User: The target is pulmonary surfactant-associated protein D-like from Iguania, possibly just one domain of it.

Target sequence: MTLCFCLSELELLKTHISALQAEVNSLKVTAKKTQQGILRYIFPNITRAGAKIYVSNGAEGDFETSKEMCYQFGGQMASPRNEEENNAVLQLARNYGKSVFFGMNDQETEGVFKHLNGDQMEYSNWAKGEPNGVHEDCIEIYLDGKWNDNSCKKSQLIVCEF

Starting minibinder: DDDDDDDDDLALLIIAAAGFFKQGLQRIVEEKGSPPSDEEASKLTDEVSKAFTAAMEDDGVSPERQEAAKAQLQRIMDAQVESARQ

Modelled complex:
Amino acid sequence: MTLCFCLSELELLKTHISALQAEVNSLKVTAKKTQQGILRYIFPNITRAGAKIYVSNGAEGDFETSKEMCYQFGGQMASPRNEEENNAVLQLARNYGKSVFFGMNDQETEGVFKHLNGDQMEYSNWAKGEPNGVHEDCIEIYLDGKWNDNSCKKSQLIVCEF
Amino acid sequence: DDDDDDDDDLALLIIAAAGFFKQGLQRIVEEKGSPPSDEEASKLTDEVSKAFTAAMEDDGVSPERQEAAKAQLQRIMDAQVESARQ
């Protein structure tokens, strides 16, 4: 009698736990779907190059604004290291009709461009005669895919890399 | 055409996971006033990676695509940890 009662209570508790687990799983699926919908709305334009993802929502800003915005999303400013990556950024630039600042500059040592993480810049696609400015420490991509140095205070399309 | 949407969905999931990891690192730094320890970073990595894997399995992402996506997310999380430590 007492043992049968305890086993019945255990079976009821197991049923309740299973129901709660199903409800939690349903809430997780709903939360994921909601988040994906929000992110697709925020980042309607995505390009890819190898393992890298590039995104934009049309927002514009100077170099520091671009750096902070991409950092807040858990990524970084677009910093192409080869032609395929450069073309992925170019697609976004052309889609919005706006140039893009890269996550590379020569602010530490004039004339020596480095990625923001300190890596040496080995790939470049400078337009003829560039870089040519002493106070133009930032790199922008033209809509033909070539690079120019320019003032970091100019407002450009924000493109983030993940 | 369906493949492009699946690739975009996976890219957004990677970005979401990267964002959650960033928020977790920021919380650790704010609570301690110092960079995250190896143990704290590793624990957060495991938690985000587990949730990311579960989300990919729920979406039916193939094992091959899951392995590539995990490697990509790991690269992103490693970069965030390095940035948090200067």

Where is the site?

Advisor: It spans target helices, strands and loops, combining hydrophobic residues (Leu39, Ile46, Ile53, Phe162), basic residues (Lys32, Arg40, Arg48) and the stretch from Tyr71 to Gln76. All structures and binding effects here are computed, with no experimental measurement behind them. Each variant is compared with the baseline, the best design so far.

User: What does p.Leu12Pro + p.Ile15Met + p.Phe20Met do in the binder's first helix?

Advisor: Predicted affinity decreases sharply, and no reliable pose emerges. Originally, Leu12 rests against target Leu39, Arg40 and Ile46, Ile15 meets target Phe162, and Phe20 grazes target Gln35. Proline may disrupt the helix, but its effect is not isolated.

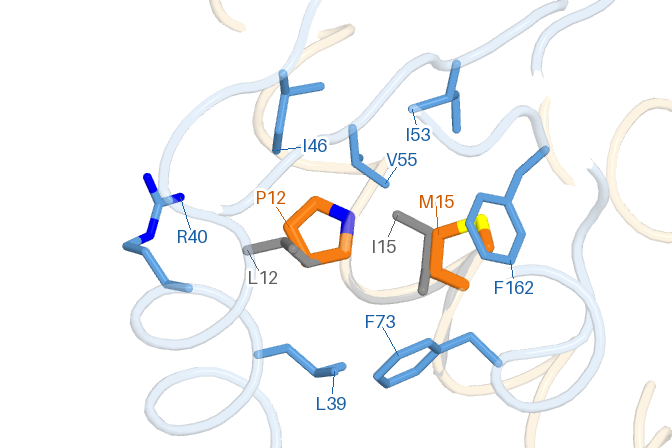
Mutations p.Leu12Pro + p.Ile15Met are overlaid on the baseline pose, with old side chains gray, new ones orange, and target residues, including Leu39 and Phe162, blue. The close-ups each come from a single predicted structure, whose polar contacts are dashed; some don't hold up in repeat predictions, and the text doesn't count them.

User: And p.Ala16Ser + p.Ala55Leu + p.Ser83Leu, one in each helix?

Advisor: Predicted affinity is about unchanged. Ser16 trades packing for a hydrogen bond with target Gln35, while Leu55 and Leu83 make fuller contact with target Lys32 and Tyr71, respectively. These contacts bring no net benefit, so the baseline stays.

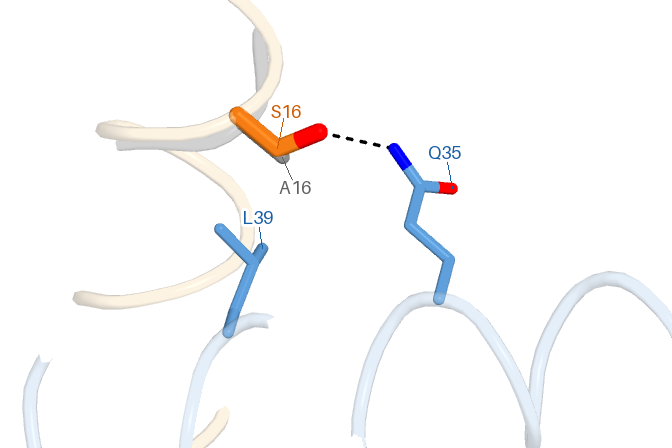
Mutation p.Ala16Ser appears beside target Gln35 and Leu39.

User: What about p.Asp9Val + p.Ala18Leu + p.Ile76Val?

Advisor: This variant underperforms badly in silico. In helix 1, position 9 loses its salt bridge to target Arg40, while Leu18 retains alanine's contact with target Phe162. In helix 3, the shorter Val76 hardly reaches that ring. Either loss could contribute.

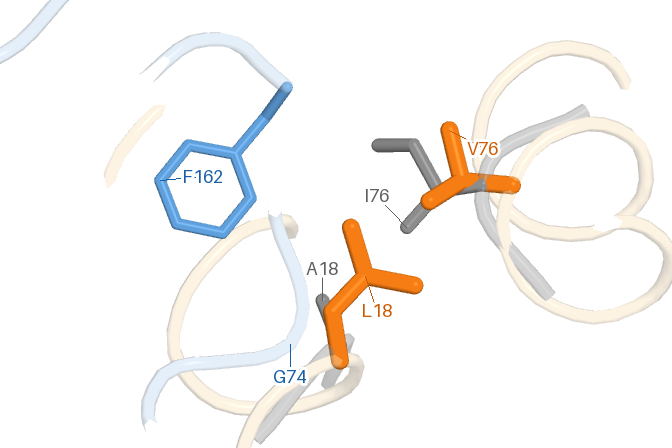
Mutations p.Ala18Leu + p.Ile76Val appear with target Gly74 and Phe162.

User: How does p.Gln80Asn fare in helix 3?

Advisor: It is predicted to strengthen binding and becomes the baseline. Both amides lie against target Gly74 and hydrogen-bond to its backbone, so the contacts do not explain the gain. Perhaps the shorter side chain gives up less freedom on binding.

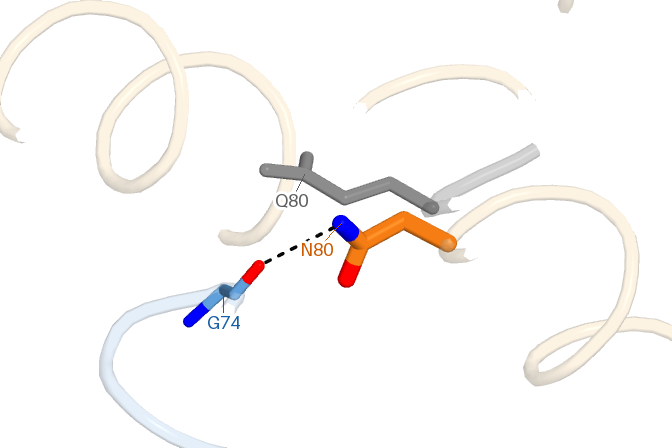
Mutation p.Gln80Asn is shown with target Gly74.

User: What happens with p.Ala17Gly + p.Phe20Ala + p.Gln72Glu?

Advisor: Predicted affinity holds level, and the baseline stands. Positions 17 and 20 in helix 1 lack lasting contacts either way. In helix 3, Glu72 exchanges a hydrogen bond to target Ala51's backbone for packing and forms a salt bridge with target Arg48. Binder Asp8 loses its own bridge to that arginine, suggesting a swap of partners. Binder Ala55 also gains a backbone hydrogen bond to target Lys32.

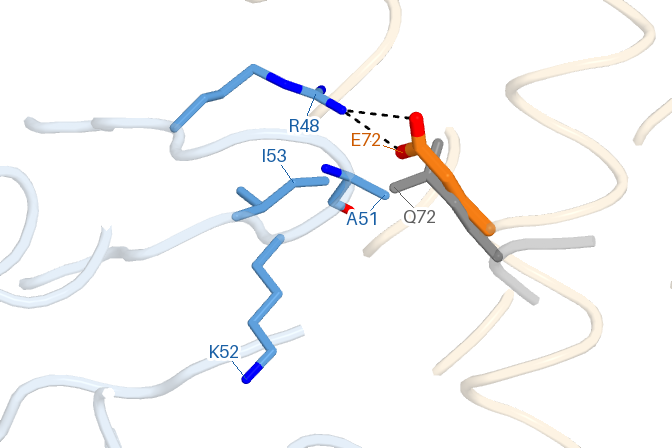
Mutation p.Gln72Glu appears near target Arg48 and Ala51.

User: And p.Asp8Ala + p.Ala16Lys + p.Asp59His, in the first two helices?

Advisor: Predicted affinity decreases steeply, leaving the pose uncertain. Alanine cannot keep Asp8's salt bridge to target Arg48. Ala16 and Asp59 only brush target Leu39 and Gln36 in the baseline. Removing two acids and adding lysine plausibly suits this basic site poorly.

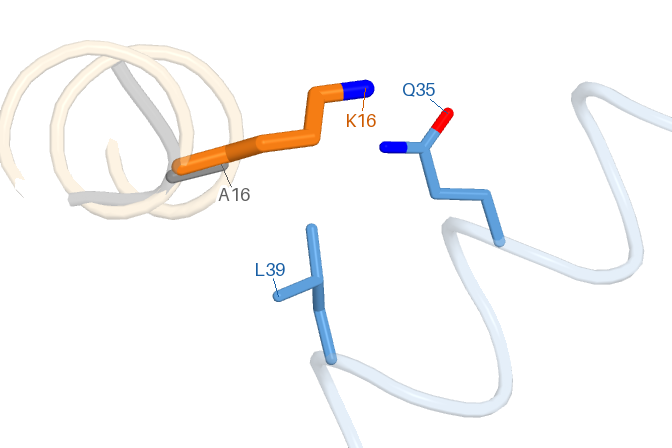
Mutation p.Ala16Lys is overlaid on the baseline pose near target Gln35 and Leu39.

User: What does p.Ile76Thr do?

Advisor: It is predicted to weaken binding. Ile76 sits against target Phe162, whereas the smaller, polar threonine only skims that ring and target Gly74. Lost hydrophobic packing probably outweighs a new hydrogen bond from binder Gln72 to target Phe162's backbone.

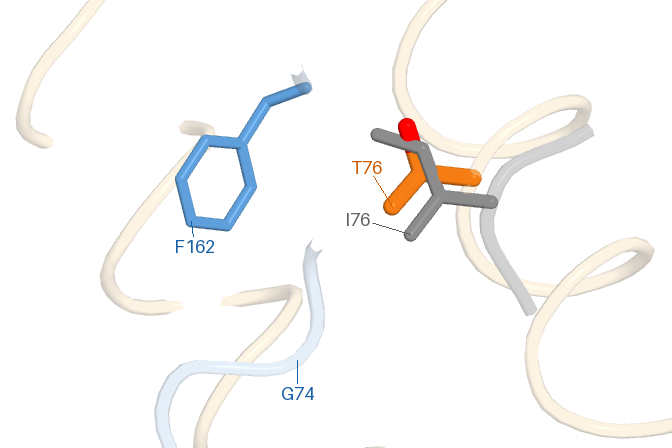
Mutation p.Ile76Thr is drawn with target Gly74 and Phe162.

User: And p.Ala55Gln in helix 2?

Advisor: It performs much like the baseline in silico and is not kept. Either side chain makes only glancing contact with target Lys32.

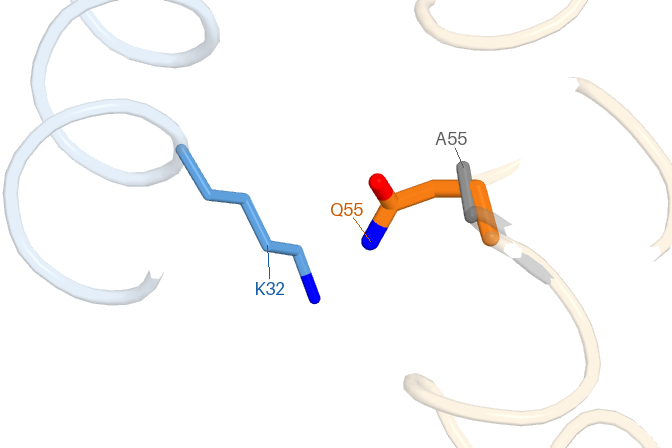
Mutation p.Ala55Gln appears beside target Lys32.

User: How about p.Ala11Trp + p.Ala55Tyr + p.Gln72Leu?

Advisor: A large decrease in predicted affinity follows. In helix 1, Trp11 keeps alanine's contact with target Ile53 and also reaches target Arg48, while Tyr55 remains peripheral. Leu72 gives up the backbone hydrogen bond to target Ala51 and leans against it and target Ile53. Binder Ile14 loses its contact with that isoleucine, so crowding may contribute.

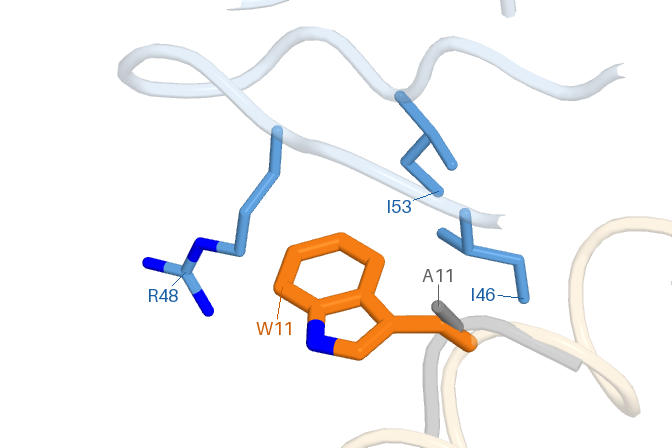
Mutation p.Ala11Trp is shown with target Ile46, Arg48 and Ile53.

User: What about p.Phe20Ala alone?

Advisor: Predicted affinity barely moves, so the baseline stays. Neither residue engages the target steadily, suggesting the ring is dispensable. Elsewhere, binder Gln72 picks up contact with target Ile53.

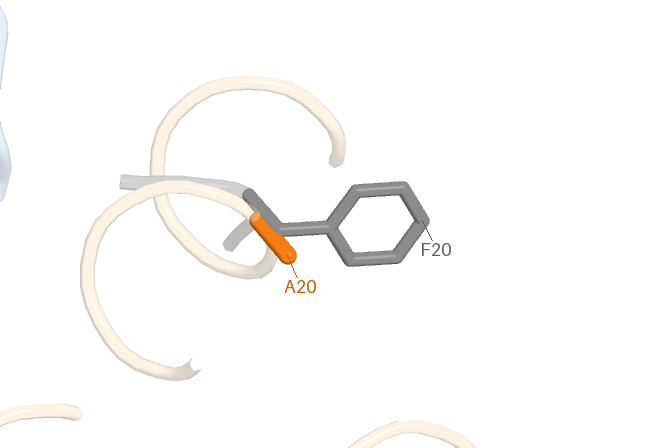
Mutation p.Phe20Ala has no target residue near enough to draw.

User: And p.Ala16Leu + p.Gln72Ala + p.Arg75Gln?

Advisor: Together they are predicted to weaken binding greatly, and the binder cannot be placed reliably. In the baseline, Ala16 grazes target Leu39, while helix 3 residues Gln72 and Arg75 hydrogen-bond to target Ala51's backbone. Disturbing those bonds or adding bulk at position 16 could be responsible.

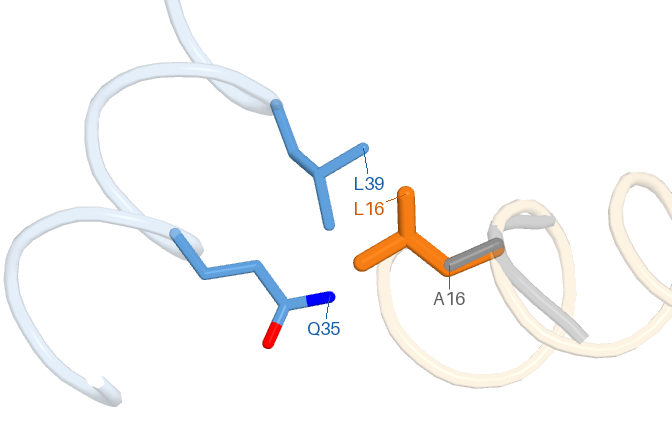
Mutation p.Ala16Leu is overlaid on the baseline pose beside target Gln35 and Leu39.

User: What comes of p.Leu12Phe + p.Ile15Thr + p.Ile76Val?

Advisor: The variant underperforms severely in silico, with no dependable pose. In the baseline, Leu12 and Ile15 share target Phe43, and Ile15 and Ile76 share target Phe162. Changing shape and polarity together probably spoils this hydrophobic fit.

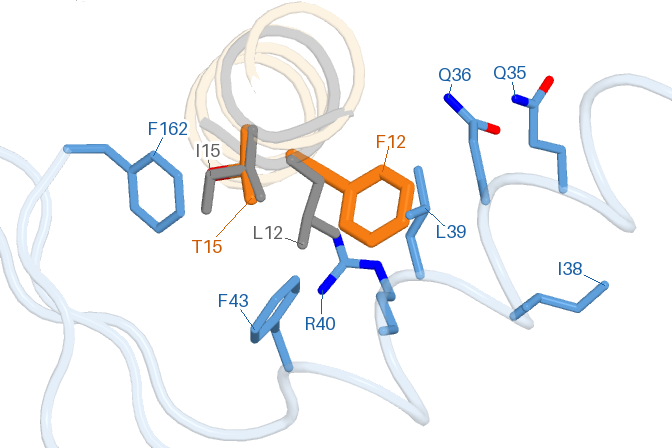
Mutations p.Leu12Phe + p.Ile15Thr are overlaid on the baseline pose near target Leu39, Phe43 and Phe162.

User: And p.Ala16Gly + p.Gly19Thr + p.Ile76Val?

Advisor: Predicted affinity is essentially the same, and the baseline remains. Gly16 stays marginal, like alanine. In helix 1, Thr19 turns a faint contact with target Phe73 into packing and hydrogen bonds to its backbone. Val76 maintains contact with target Phe162 here, so valine seems tolerable in some settings.

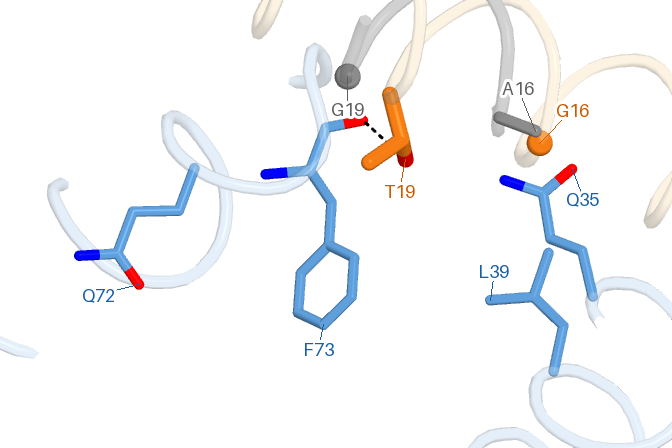
Mutations p.Ala16Gly + p.Gly19Thr appear with target Gln35, Leu39 and Phe73.

User: What does p.Leu12Glu do?

Advisor: Predicted affinity decreases greatly. Glutamate keeps contact with target Arg40 and adds a salt bridge, but loses leucine's packing against target Leu39, Phe43 and Ile46. A charge pair apparently cannot replace that hydrophobic cover.

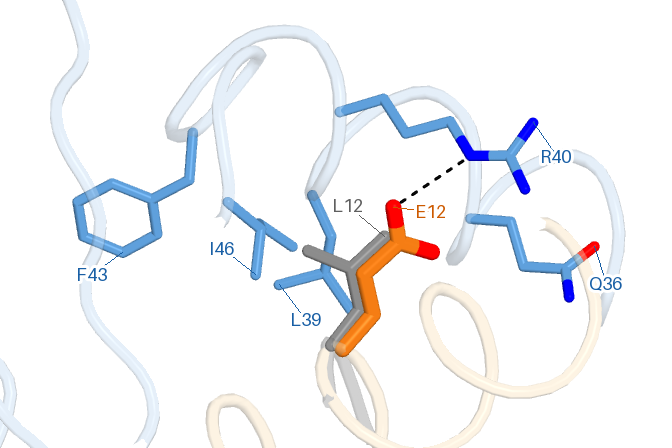
Mutation p.Leu12Glu is drawn among target Leu39, Arg40, Phe43 and Ile46.

User: How about p.Leu13Met + p.Ser34Ala + p.Ser83Arg?

Advisor: This variant outperforms the baseline in silico and replaces it. Positions 13, in helix 1, and 34, in a loop, have no stable target contact before or after. Ser83 has none either, but the long Arg83 lies against target Tyr71 and hydrogen-bonds to target Gln76 and the Gly75 backbone. Binder Lys22 also gains contact with target Gln72, and binder Gln72 bonds to target Phe162's backbone. Arginine is the likeliest contributor, though no variant isolates it.

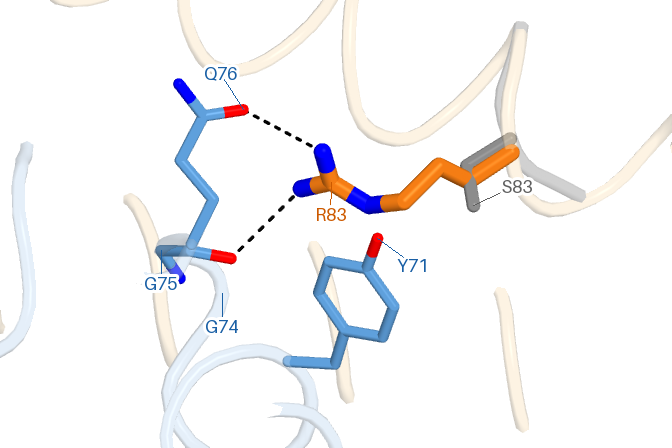
Mutation p.Ser83Arg appears with target Tyr71, Gly75 and Gln76.

User: And p.Ile14Thr + p.Ala16Gly + p.Gly19Met in helix 1?

Advisor: Little changes in predicted affinity, so these are not kept. Thr14 preserves contact with target Ile53, Gly16 remains marginal, and Met19 replaces a backbone hydrogen bond to target Phe73 with packing. Binder Ile15 gains target Ile53, while binder Asp8 loses target Ile46 and binder Gln72 loses its bond to target Ala51. These shifts may cancel.

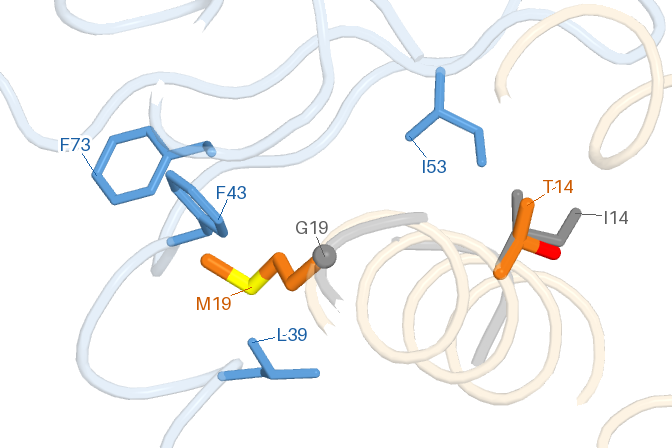
Mutations p.Ile14Thr + p.Gly19Met are shown with target Ile53 and Phe73.

User: Which design is best overall?

Advisor: The one carrying p.Leu13Met + p.Ser34Ala + p.Gln80Asn + p.Ser83Arg. It far outperforms the start in silico, with a confidently modelled interface.

Final sequence: DDDDDDDDDLALMIIAAAGFFKQGLQRIVEEKGAPPSDEEASKLTDEVSKAFTAAMEDDGVSPERQEAAKAQLQRIMDANVERARQ

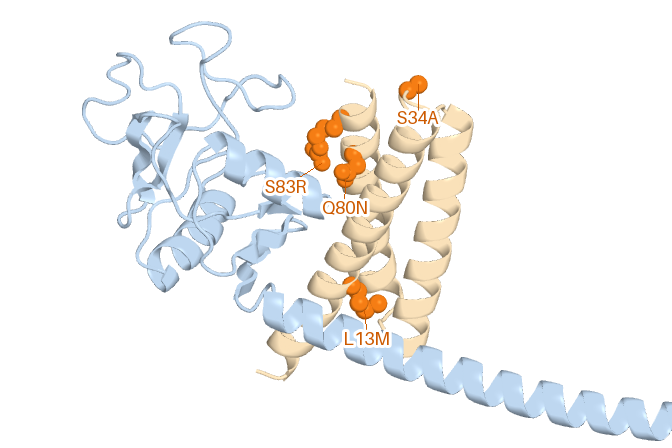
The final complex shows the target in pale blue, the binder in pale orange and the mutated side chains as orange spheres.

User: What does this target want from a binder?

Advisor: The predictions favor an aliphatic center: Leu12 against target Leu39, Arg40 and Ile46, with Ile15 and Ile76 against target Phe162. Around it, they favor acidic Asp8 and Asp9 facing target Arg48 and Arg40, although those positions change only in combinations. Helix 3 supplies hydrogen bonds to the target backbone through Gln72, the short amide of Asn80 and the long side chain of Arg83.

They disfavor glutamate at binder position 12 and threonine at 76. Less certainly, they argue against proline in helix 1, removing its acids, or bulky replacements for Ala11, Ala16 and Ala18. Extra contacts at binder positions 19 and 55 bring no evident predicted gain.